# Mutating a minibinder against an IPExxxVDY family protein

The target was an IPExxxVDY family protein from Bacteroidota.

Target sequence: MVTRHKINTDFYDDTFSLVAIHSSLEDHSMVFMLNNFLKTGFKRKRKDLILTEAISFPIYDWEDSTHDRYWTCMVNSCEIEESYNANDLFGSEVGISKHHLIPEYKEADFFLKIEQDGTFYEEEVIRQVSSIPQVITAYSINSKELNSIENIIY

Starting binder sequence: SIKEAIFELMMDMQALFQPYEEEREEREKDEEEEEEEREEKERFYSALGRAFNLLQNGNNEDALEILRELFEAFFGGQ

Predicted structure:
Amino acid sequence: MVTRHKINTDFYDDTFSLVAIHSSLEDHSMVFMLNNFLKTGFKRKRKDLILTEAISFPIYDWEDSTHDRYWTCMVNSCEIEESYNANDLFGSEVGISKHHLIPEYKEADFFLKIEQDGTFYEEEVIRQVSSIPQVITAYSINSKELNSIENIIY
Amino acid sequence: SIKEAIFELMMDMQALFQPYEEEREEREKDEEEEEEEREEKERFYSALGRAFNLLQNGNNEDALEILRELFEAFFGGQ
């Protein structure tokens, strides 16, 4: 293996687990709770995840070199003001449109992308996340079934 | 916003506490030392929880005071 960061379908298909989280918490509160309950060290990345110049999502990451772990917490929705008109004469509307990082799971508020070597105890992590106040539910997602996987491989 | 900045400070403290604990976990320890470290860990995360609740209730200054005291107690030699 020359490098773990080269574009490669084997690397892409086998390198992470994905957990969906349903909660009404704001992103910084959710991440604080993750750090406090799971003893993680998430911090806000300097750059948001950008799909287009108008559509971006906050992301937080945690690089744990001691245990060879790299975890990412991502917000699934972004609301923006848009005008949709080929002709501005009568239909220039300023509306709120909602965009999703993973549209297949619009009901999920956050995702945990989990990249690590060695054993990952998925059921335990889901149980810990589910115990956080104001978390409604958390569950594993089969990332291989997502059409939108490119949105989270950046 | 001031609330968001305080949240980032709390996350920074959480991230600082991890390497601190990892260094201590690698030492050989007796039962008394293990209990002291467990109590210290509980104090750290409990204090952050109190600060979070104050912040959610709009008591930014009280939350900051907890964070200041916590920083001095755990990282105040830097």
């Amino acid at each position: 293996m020359v490098t773990r960061h080269k574009i490669n379908t084997d690397f892409y298909d086998d390198t992470f687990s994905l957990v969906a989280i349903h909660s009404s918490l704001e992103d910084h509160s959710m991440v604080f709770m993750l750090n406090n309950f799971l003893k993680t060290g998430f911090k806000r990345k300097r750059k948001d995840l950008i799909l287009t110049e108008a559509i971006s999502f906050p992301i937080y990451d945690w690089e744990d070199s001691t245990h060879d772990r790299y975890w990412t917490c991502m917000v699934n929705s972004c609301e923006i003001e848009e005008s949709y008109n080929a002709n501005d004469l009568f239909g220039s509307e300023v509306g709120i449109s909602k965009h999703h990082l993973i549209p297949e799971y619009k009901e999920a508020d956050f995702f945990l992308k989990i990249e690590q070597d060695g054993t990952f105890y998925e059921e335990e992590v889901i149980r810990q996340v589910s115990s956080i106040p104001q978390v409604i539910t958390a569950y594993s997602i089969n990332s291989k079934e997502l059409n939108s996987i490119e949105n989270i491989i950046y | 916003s001031i609330k968001e900045a305080i949240f980032e400070l709390m996350m920074d403290m959480q991230a600082l506490f991890q390497p601190y604990e990892e260094e201590r976990e690698e030492r050989e320890k007796d039962e008394e030392e293990e209990e002291e470290e467990r109590e210290e860990k509980e104090r750290f995360y409990s204090a952050l929880g109190r600060a979070f609740n104050l912040l959610q209730n709009g008591n930014n200054e009280d939350a900051l005071e907890i964070l200041r005291e916590l920083f001095e107690a755990f990282f105040g030699g830097q």

Every structure and every effect on binding described here came from computational prediction, so each is a plausible estimate and none is a measurement.

Trial 1. After p.Phe7Leu + p.Leu48Tyr, the binder was predicted to bind far more loosely than the starting design, which remained the template. In that design, binder Phe7 on the first helix rested against target His28, and binder Leu48 on the second helix against target Phe32. The variant could not be placed on the target with confidence, so its new contacts were unknown. One side chain had shrunk and the other had grown, and this trial alone could not say which change mattered.

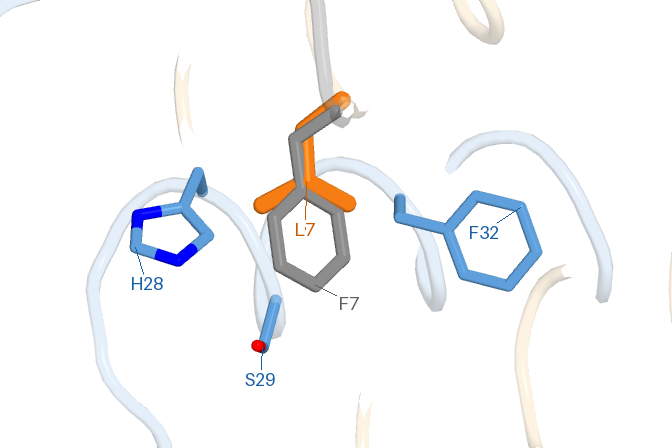
The p.Phe7Leu site near target His28, Ser29 and Phe32, with the variant laid onto the earlier pose, the old side chain gray, the new one orange and target residues blue. Only one of the repeated predictions is pictured each time, with dashes for its possible hydrogen bonds; some don't hold up in repeat predictions, and the text doesn't count them.

Trial 2. The p.Lys3Tyr + p.Phe52Tyr variant showed greatly reduced predicted binding and was dropped. Binder Lys3 had only grazed target His28, whereas binder Phe52 had lain across target Ser29, Phe32 and Met33. One mutation replaced a flexible, charged side chain with a ring, and the other added a hydroxyl to an existing ring. No reliable complex emerged, leaving no contacts to explain the loss or assign it to either mutation.

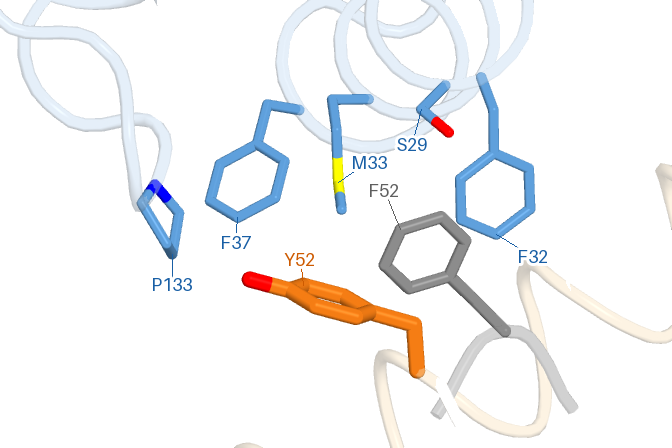
The p.Phe52Tyr site with target Ser29, Phe32, Met33, Phe37 and Pro133.

Trial 3. In the p.Gly49Leu variant, the modelled association with the target was stronger, and this design became the template. Binder Gly49, on the second helix, had no side chain and only brushed target Phe32. Leucine reached target Met33, adding a contact between two nonpolar side chains. That probably explained the gain, perhaps helped by leucine's greater tendency to form a helix.

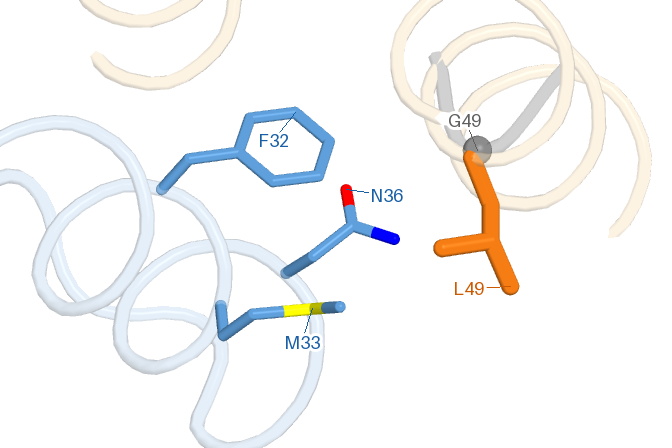
The p.Gly49Leu site with target Phe32, Met33 and Asn36.

Trial 4. For p.Gln18Asn, the computed effect on binding was inconsequential, and the template was kept. Binder Gln18 had hydrogen-bonded to the backbone of target Lys39 and to target Trp62, whose side chain it also touched. Asparagine carries the same amide on a shorter stalk, and it held no steady contact. Binder Glu4 also lost touch with target His28. The unchanged outcome suggested that these interactions added little, as can happen when water is an equally good partner for a polar group.

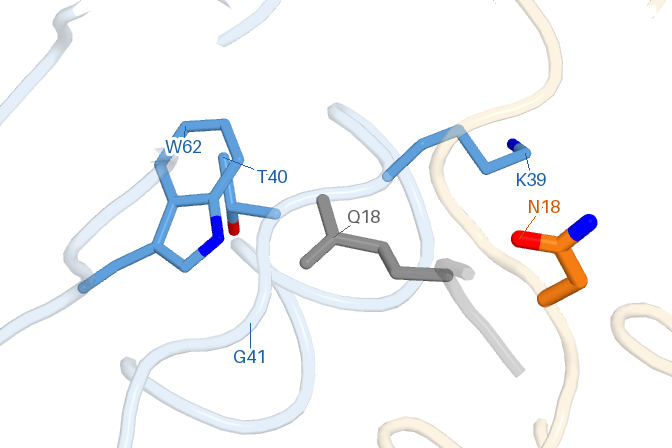
The p.Gln18Asn site with target Lys39, Thr40, Gly41 and Trp62.

Trial 5. With p.Leu48Tyr, predicted affinity went sharply down, so the template stayed. Binder Leu48 had sat against target Phe32, but with tyrosine there the binder had no dependable pose. A rigid ring with a polar tip may not have fitted the space beside Phe32. Since this mutation was so damaging alone, it could also have accounted for the result of trial 1.

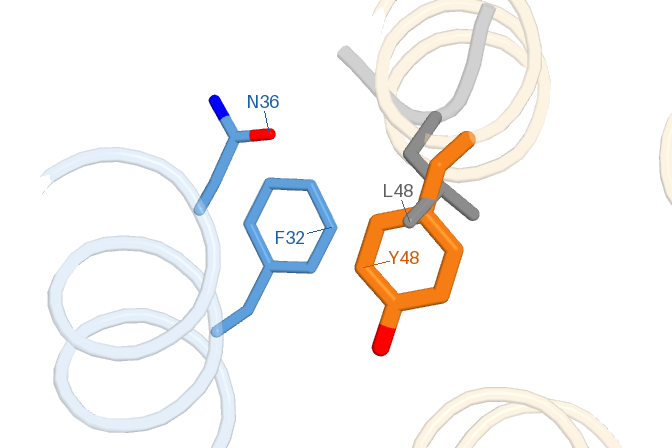
The p.Leu48Tyr site with target Phe32 and Asn36.

Trial 6. After p.Gln14Asn, the binder was expected to bind about as before, and the mutation was not kept. Binder Gln14 had lain against target Phe32 and Asn35, hydrogen-bonding to the Phe32 backbone and to Asn35 and Asn36. Asparagine retained only a touch on Asn35. Meanwhile binder Phe7 and Met11 gained contact with target Phe32, and binder Gln18 bonded to the backbone of target Thr40. Binder Met11 left target Val31 and Tyr60, and binder Glu4 left target His28. The gains may have offset the losses.

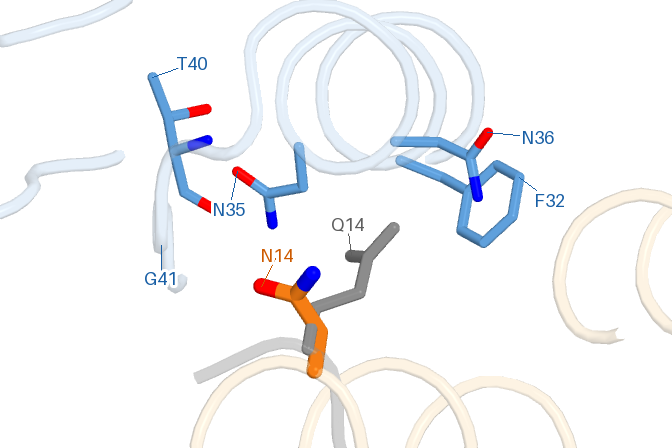
The p.Gln14Asn site with target Phe32, Asn35, Asn36, Thr40 and Gly41.

Trial 7. The p.Gln14Arg + p.Tyr45Phe variant showed much weaker computed binding and was set aside. In the template, binder Tyr45 leaned on target Asn36 and Lys39 and hydrogen-bonded to Asn36 through its backbone. Phenylalanine removed its hydroxyl, while arginine put a long, positive side chain where binder Gln14 had met target Phe32, Asn35 and Asn36. Either might have disturbed this shared patch, but the pose was too uncertain to tell.

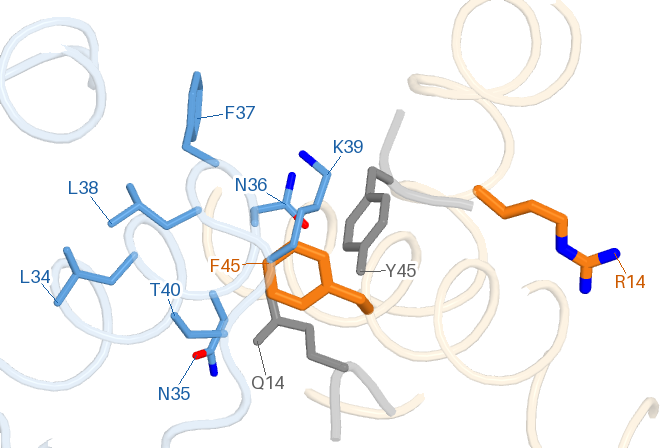
The p.Gln14Arg + p.Tyr45Phe variant laid onto the earlier pose, near target Asn35, Asn36, Lys39 and Thr40.

Trial 8. In the p.Gln14Lys + p.Glu21Asp variant, the predicted hold on the target was far weaker than in the template, which was retained. No trustworthy pose was found. Binder Glu21 had made no steady target contact, and aspartate kept its charge, so suspicion fell mainly on binder Lys14. Lysine cannot accept hydrogen bonds as an amide does, and its charge may have been costly to bury beside target Phe32 and Asn35. Neither mutation was tested alone, however.

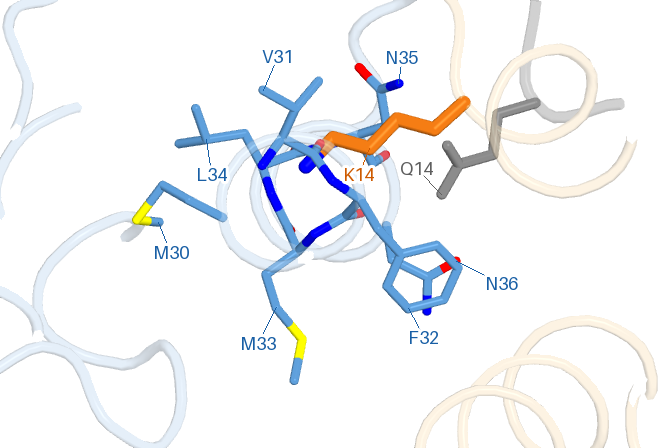
The p.Gln14Lys site laid onto the earlier pose, with target Val31, Phe32, Asn35 and Asn36.

Trial 9. The modelled effect of p.Phe7Met + p.Met11Glu on binding was strongly detrimental, and neither mutation was carried forward. Binder Phe7 had contacted target His28, and binder Met11 had nestled against target Val31 and Tyr60. The variant could not be docked convincingly. A carboxylate facing that largely nonpolar surface would lose water with little in return, which made binder Glu11 the likelier cause, although Met7 could not be excluded.

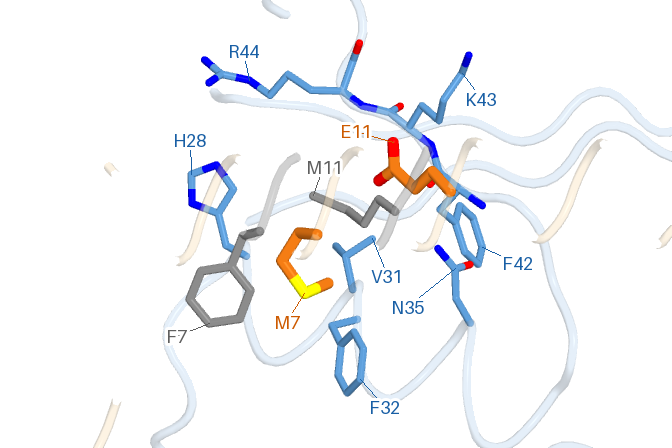
The p.Phe7Met + p.Met11Glu variant laid onto the earlier pose, near target His28, Val31, Phe32 and Lys43.

Trial 10. Predicted affinity fell steeply with p.Tyr45Gln, and the template was unchanged. Where binder Tyr45 had pressed against target Asn36 and Lys39, glutamine only skimmed them, and the backbone hydrogen bond was gone. Binder Gln14 also lost its bond to target Asn36, and binder Leu49 lost contact with target Met33. The broad tyrosine side chain therefore seemed to steady neighbouring contacts as well as making its own.

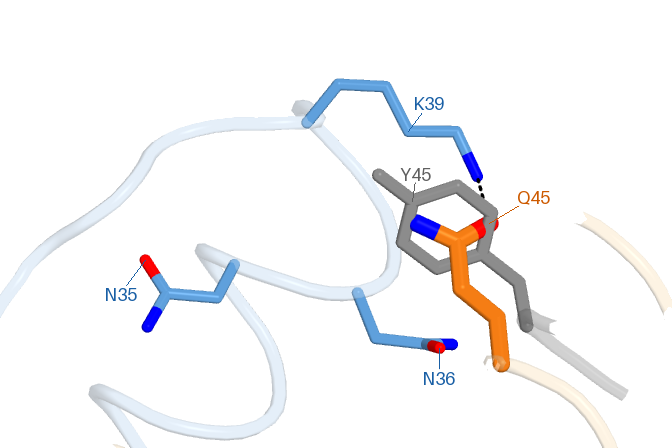
The p.Tyr45Gln site with target Asn35, Asn36 and Lys39.

Trial 11. After p.Phe52Asn, the binder was predicted to bind much more loosely, and the mutation was discarded. Binder Phe52 had covered target Ser29, Phe32 and Met33. Asparagine still touched Ser29 and Phe32 and added a hydrogen bond to Ser29, but it no longer reached Met33. Binder Lys3 gained a salt bridge to target Glu26, and binder Gln56 met target Leu25 and the Glu26 backbone. However, binder Gln14 lost its bonds to the target's Phe32 backbone and Asn36, and binder Met11 left target Tyr60. The new polar contacts apparently could not replace a ring's nonpolar surface.

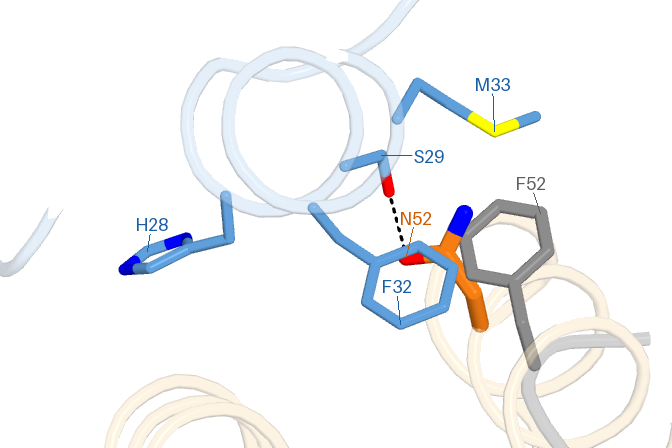
The p.Phe52Asn site with target His28, Ser29, Phe32 and Met33.

Trial 12. The p.Phe7Leu variant showed improved predicted binding and became the template. Binder Phe7 had touched only target His28, whereas leucine touched both His28 and Phe32. Binder Met11 also gained contact with target Phe32. The smaller side chain may have let the first helix settle more snugly, outweighing a new approach between the like charges of binder Glu4 and target Glu26. This result strengthened the case that p.Leu48Tyr had masked a useful mutation in trial 1.

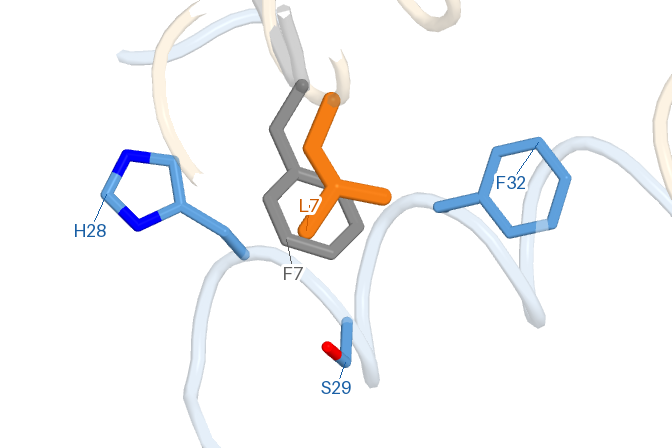
The p.Phe7Leu site with target His28, Ser29 and Phe32.

Trial 13. In the p.Gln14Lys + p.Tyr45Ile variant, the computed association was far weaker than in the template, which stayed in place. The mutations removed the binder amide that bonded to target Phe32, Asn35 and Asn36, and the binder ring that lay on target Asn36 and Lys39. No credible pose remained. Trials 8 and 10 had given reasons to suspect each position, so the loss could not be assigned to one.

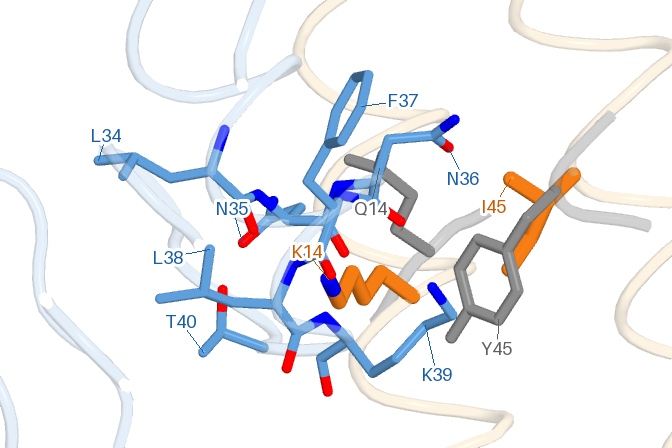
The p.Gln14Lys + p.Tyr45Ile variant laid onto the earlier pose, near target Asn35, Asn36, Lys39 and Thr40.

Trial 14. The combination p.Met11Ile + p.Phe52Tyr was predicted to benefit binding, and both mutations entered the template. Binder Ile11 kept methionine's contacts with target His28, Val31 and Phe32. Binder Tyr52 still covered target Ser29, Phe32 and Met33 and added a hydrogen bond to Ser29, the partner that asparagine had found at the expense of the ring. Elsewhere, binder Gln18 traded its bond to the target's Lys39 backbone for contact with Thr40 and Gly41. Binder Glu22 exchanged a bond to target Thr66 for a salt bridge to Arg69, and binder Gln14 lost its bond to target Asn36. Neither mutation could be credited alone, but tyrosine was evidently acceptable here, pointing to p.Lys3Tyr or the different template as the trouble in trial 2.

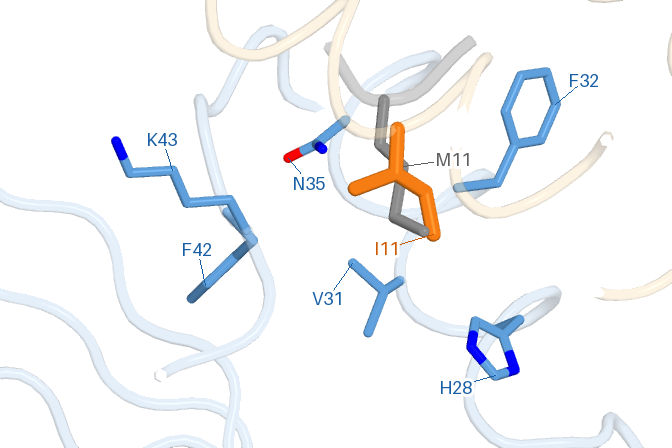
The p.Met11Ile site with target His28, Val31, Phe32, Asn35, Phe42 and Lys43.

Trial 15. With p.Glu22Gln + p.Leu48Met, predicted affinity went up, and this variant became the template. Binder Glu22 had formed a salt bridge with target Arg69 but also sat close to the negative target Asp64. Neutral glutamine hydrogen-bonded to both and to target His67, against which it also rested. The binder's own Glu26 gained a bond to target His67, and binder Met48 kept leucine's contact with target Phe32. Relief of charge repulsion was a plausible explanation, though flexible methionine may have contributed too.

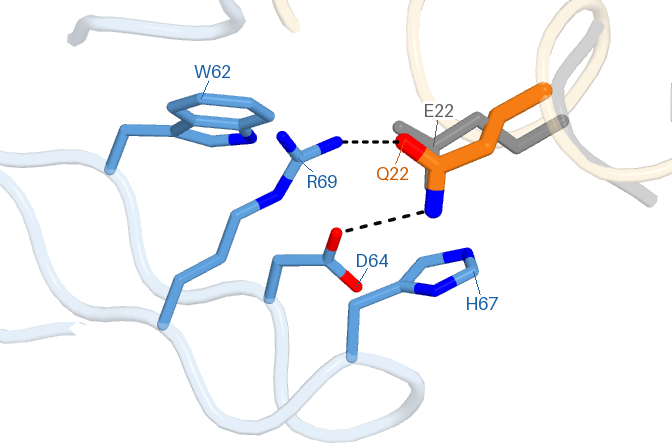
The p.Glu22Gln site with target Trp62, Asp64, His67 and Arg69.

Trial 16. After p.Glu8Gln + p.Leu49Phe, the binder was expected to bind much as before, and the template was kept. Binder Gln8 touched and hydrogen-bonded to target His28 just as glutamate had, suggesting that this contact did not need a charge. Binder Phe49 retained leucine's contact with target Met33 and also reached Phe37. The contacts did not explain why that extra reach brought no net gain.

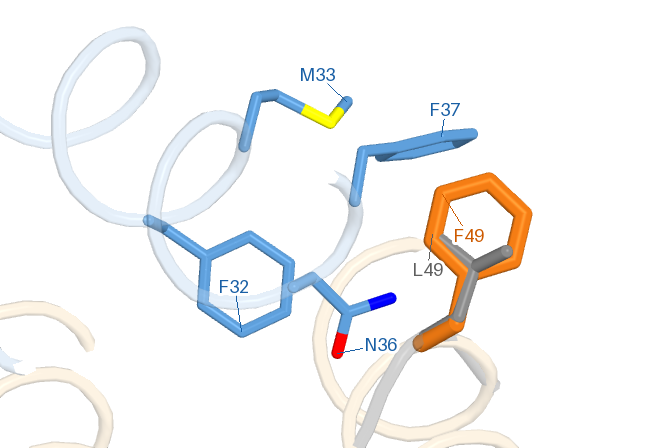
The p.Leu49Phe site with target Phe32, Met33, Asn36 and Phe37.

The best design overall came from trial 15 and carried p.Phe7Leu + p.Met11Ile + p.Glu22Gln + p.Leu48Met + p.Gly49Leu + p.Phe52Tyr. It was predicted to bind far better than the starting design, with a confidently modelled interface.

Final binder sequence: SIKEAILELMIDMQALFQPYEQEREEREKDEEEEEEEREEKERFYSAMLRAYNLLQNGNNEDALEILRELFEAFFGGQ

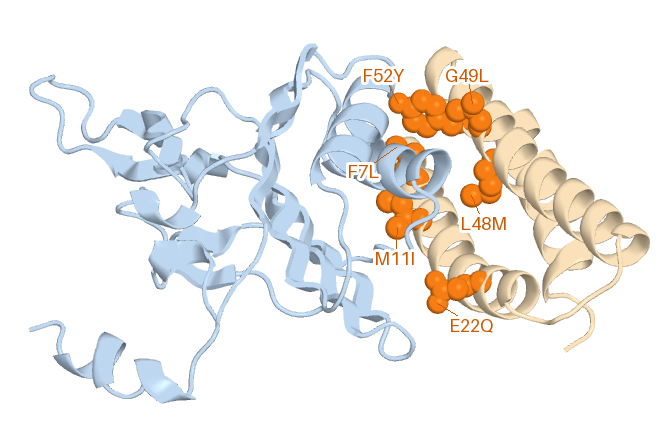
The whole final complex, with the target pale blue, the binder pale orange and the side chains that differ from the start shown as orange spheres.

Taken together, the predictions favored a binder that surrounded target Phe32 and its neighbours His28, Val31 and Met33 with well-fitted nonpolar side chains from both helices. On the first helix, that meant leucine over phenylalanine at binder position 7, methionine at 10, and isoleucine or methionine at 11. On the second, it meant leucine or methionine at 48, leucine or phenylalanine at 49, and an aromatic ring at 52, where tyrosine could also bond to target Ser29. Binder Tyr45, against target Asn36 and Lys39, was best left alone.

At the target's polar sites, the predictions favored neutral amides: glutamine or asparagine at binder position 14 beside target Asn35, and probably glutamine at 22 between target Asp64 and Arg69. Binder positions 8 and 18 appeared more forgiving. The clearest things to avoid were tyrosine at binder position 48, glutamine at 45 and asparagine at 52. Positive charge at 14, negative charge at 11 and tyrosine at 3 also looked unfavorable, though each was seen only alongside another mutation.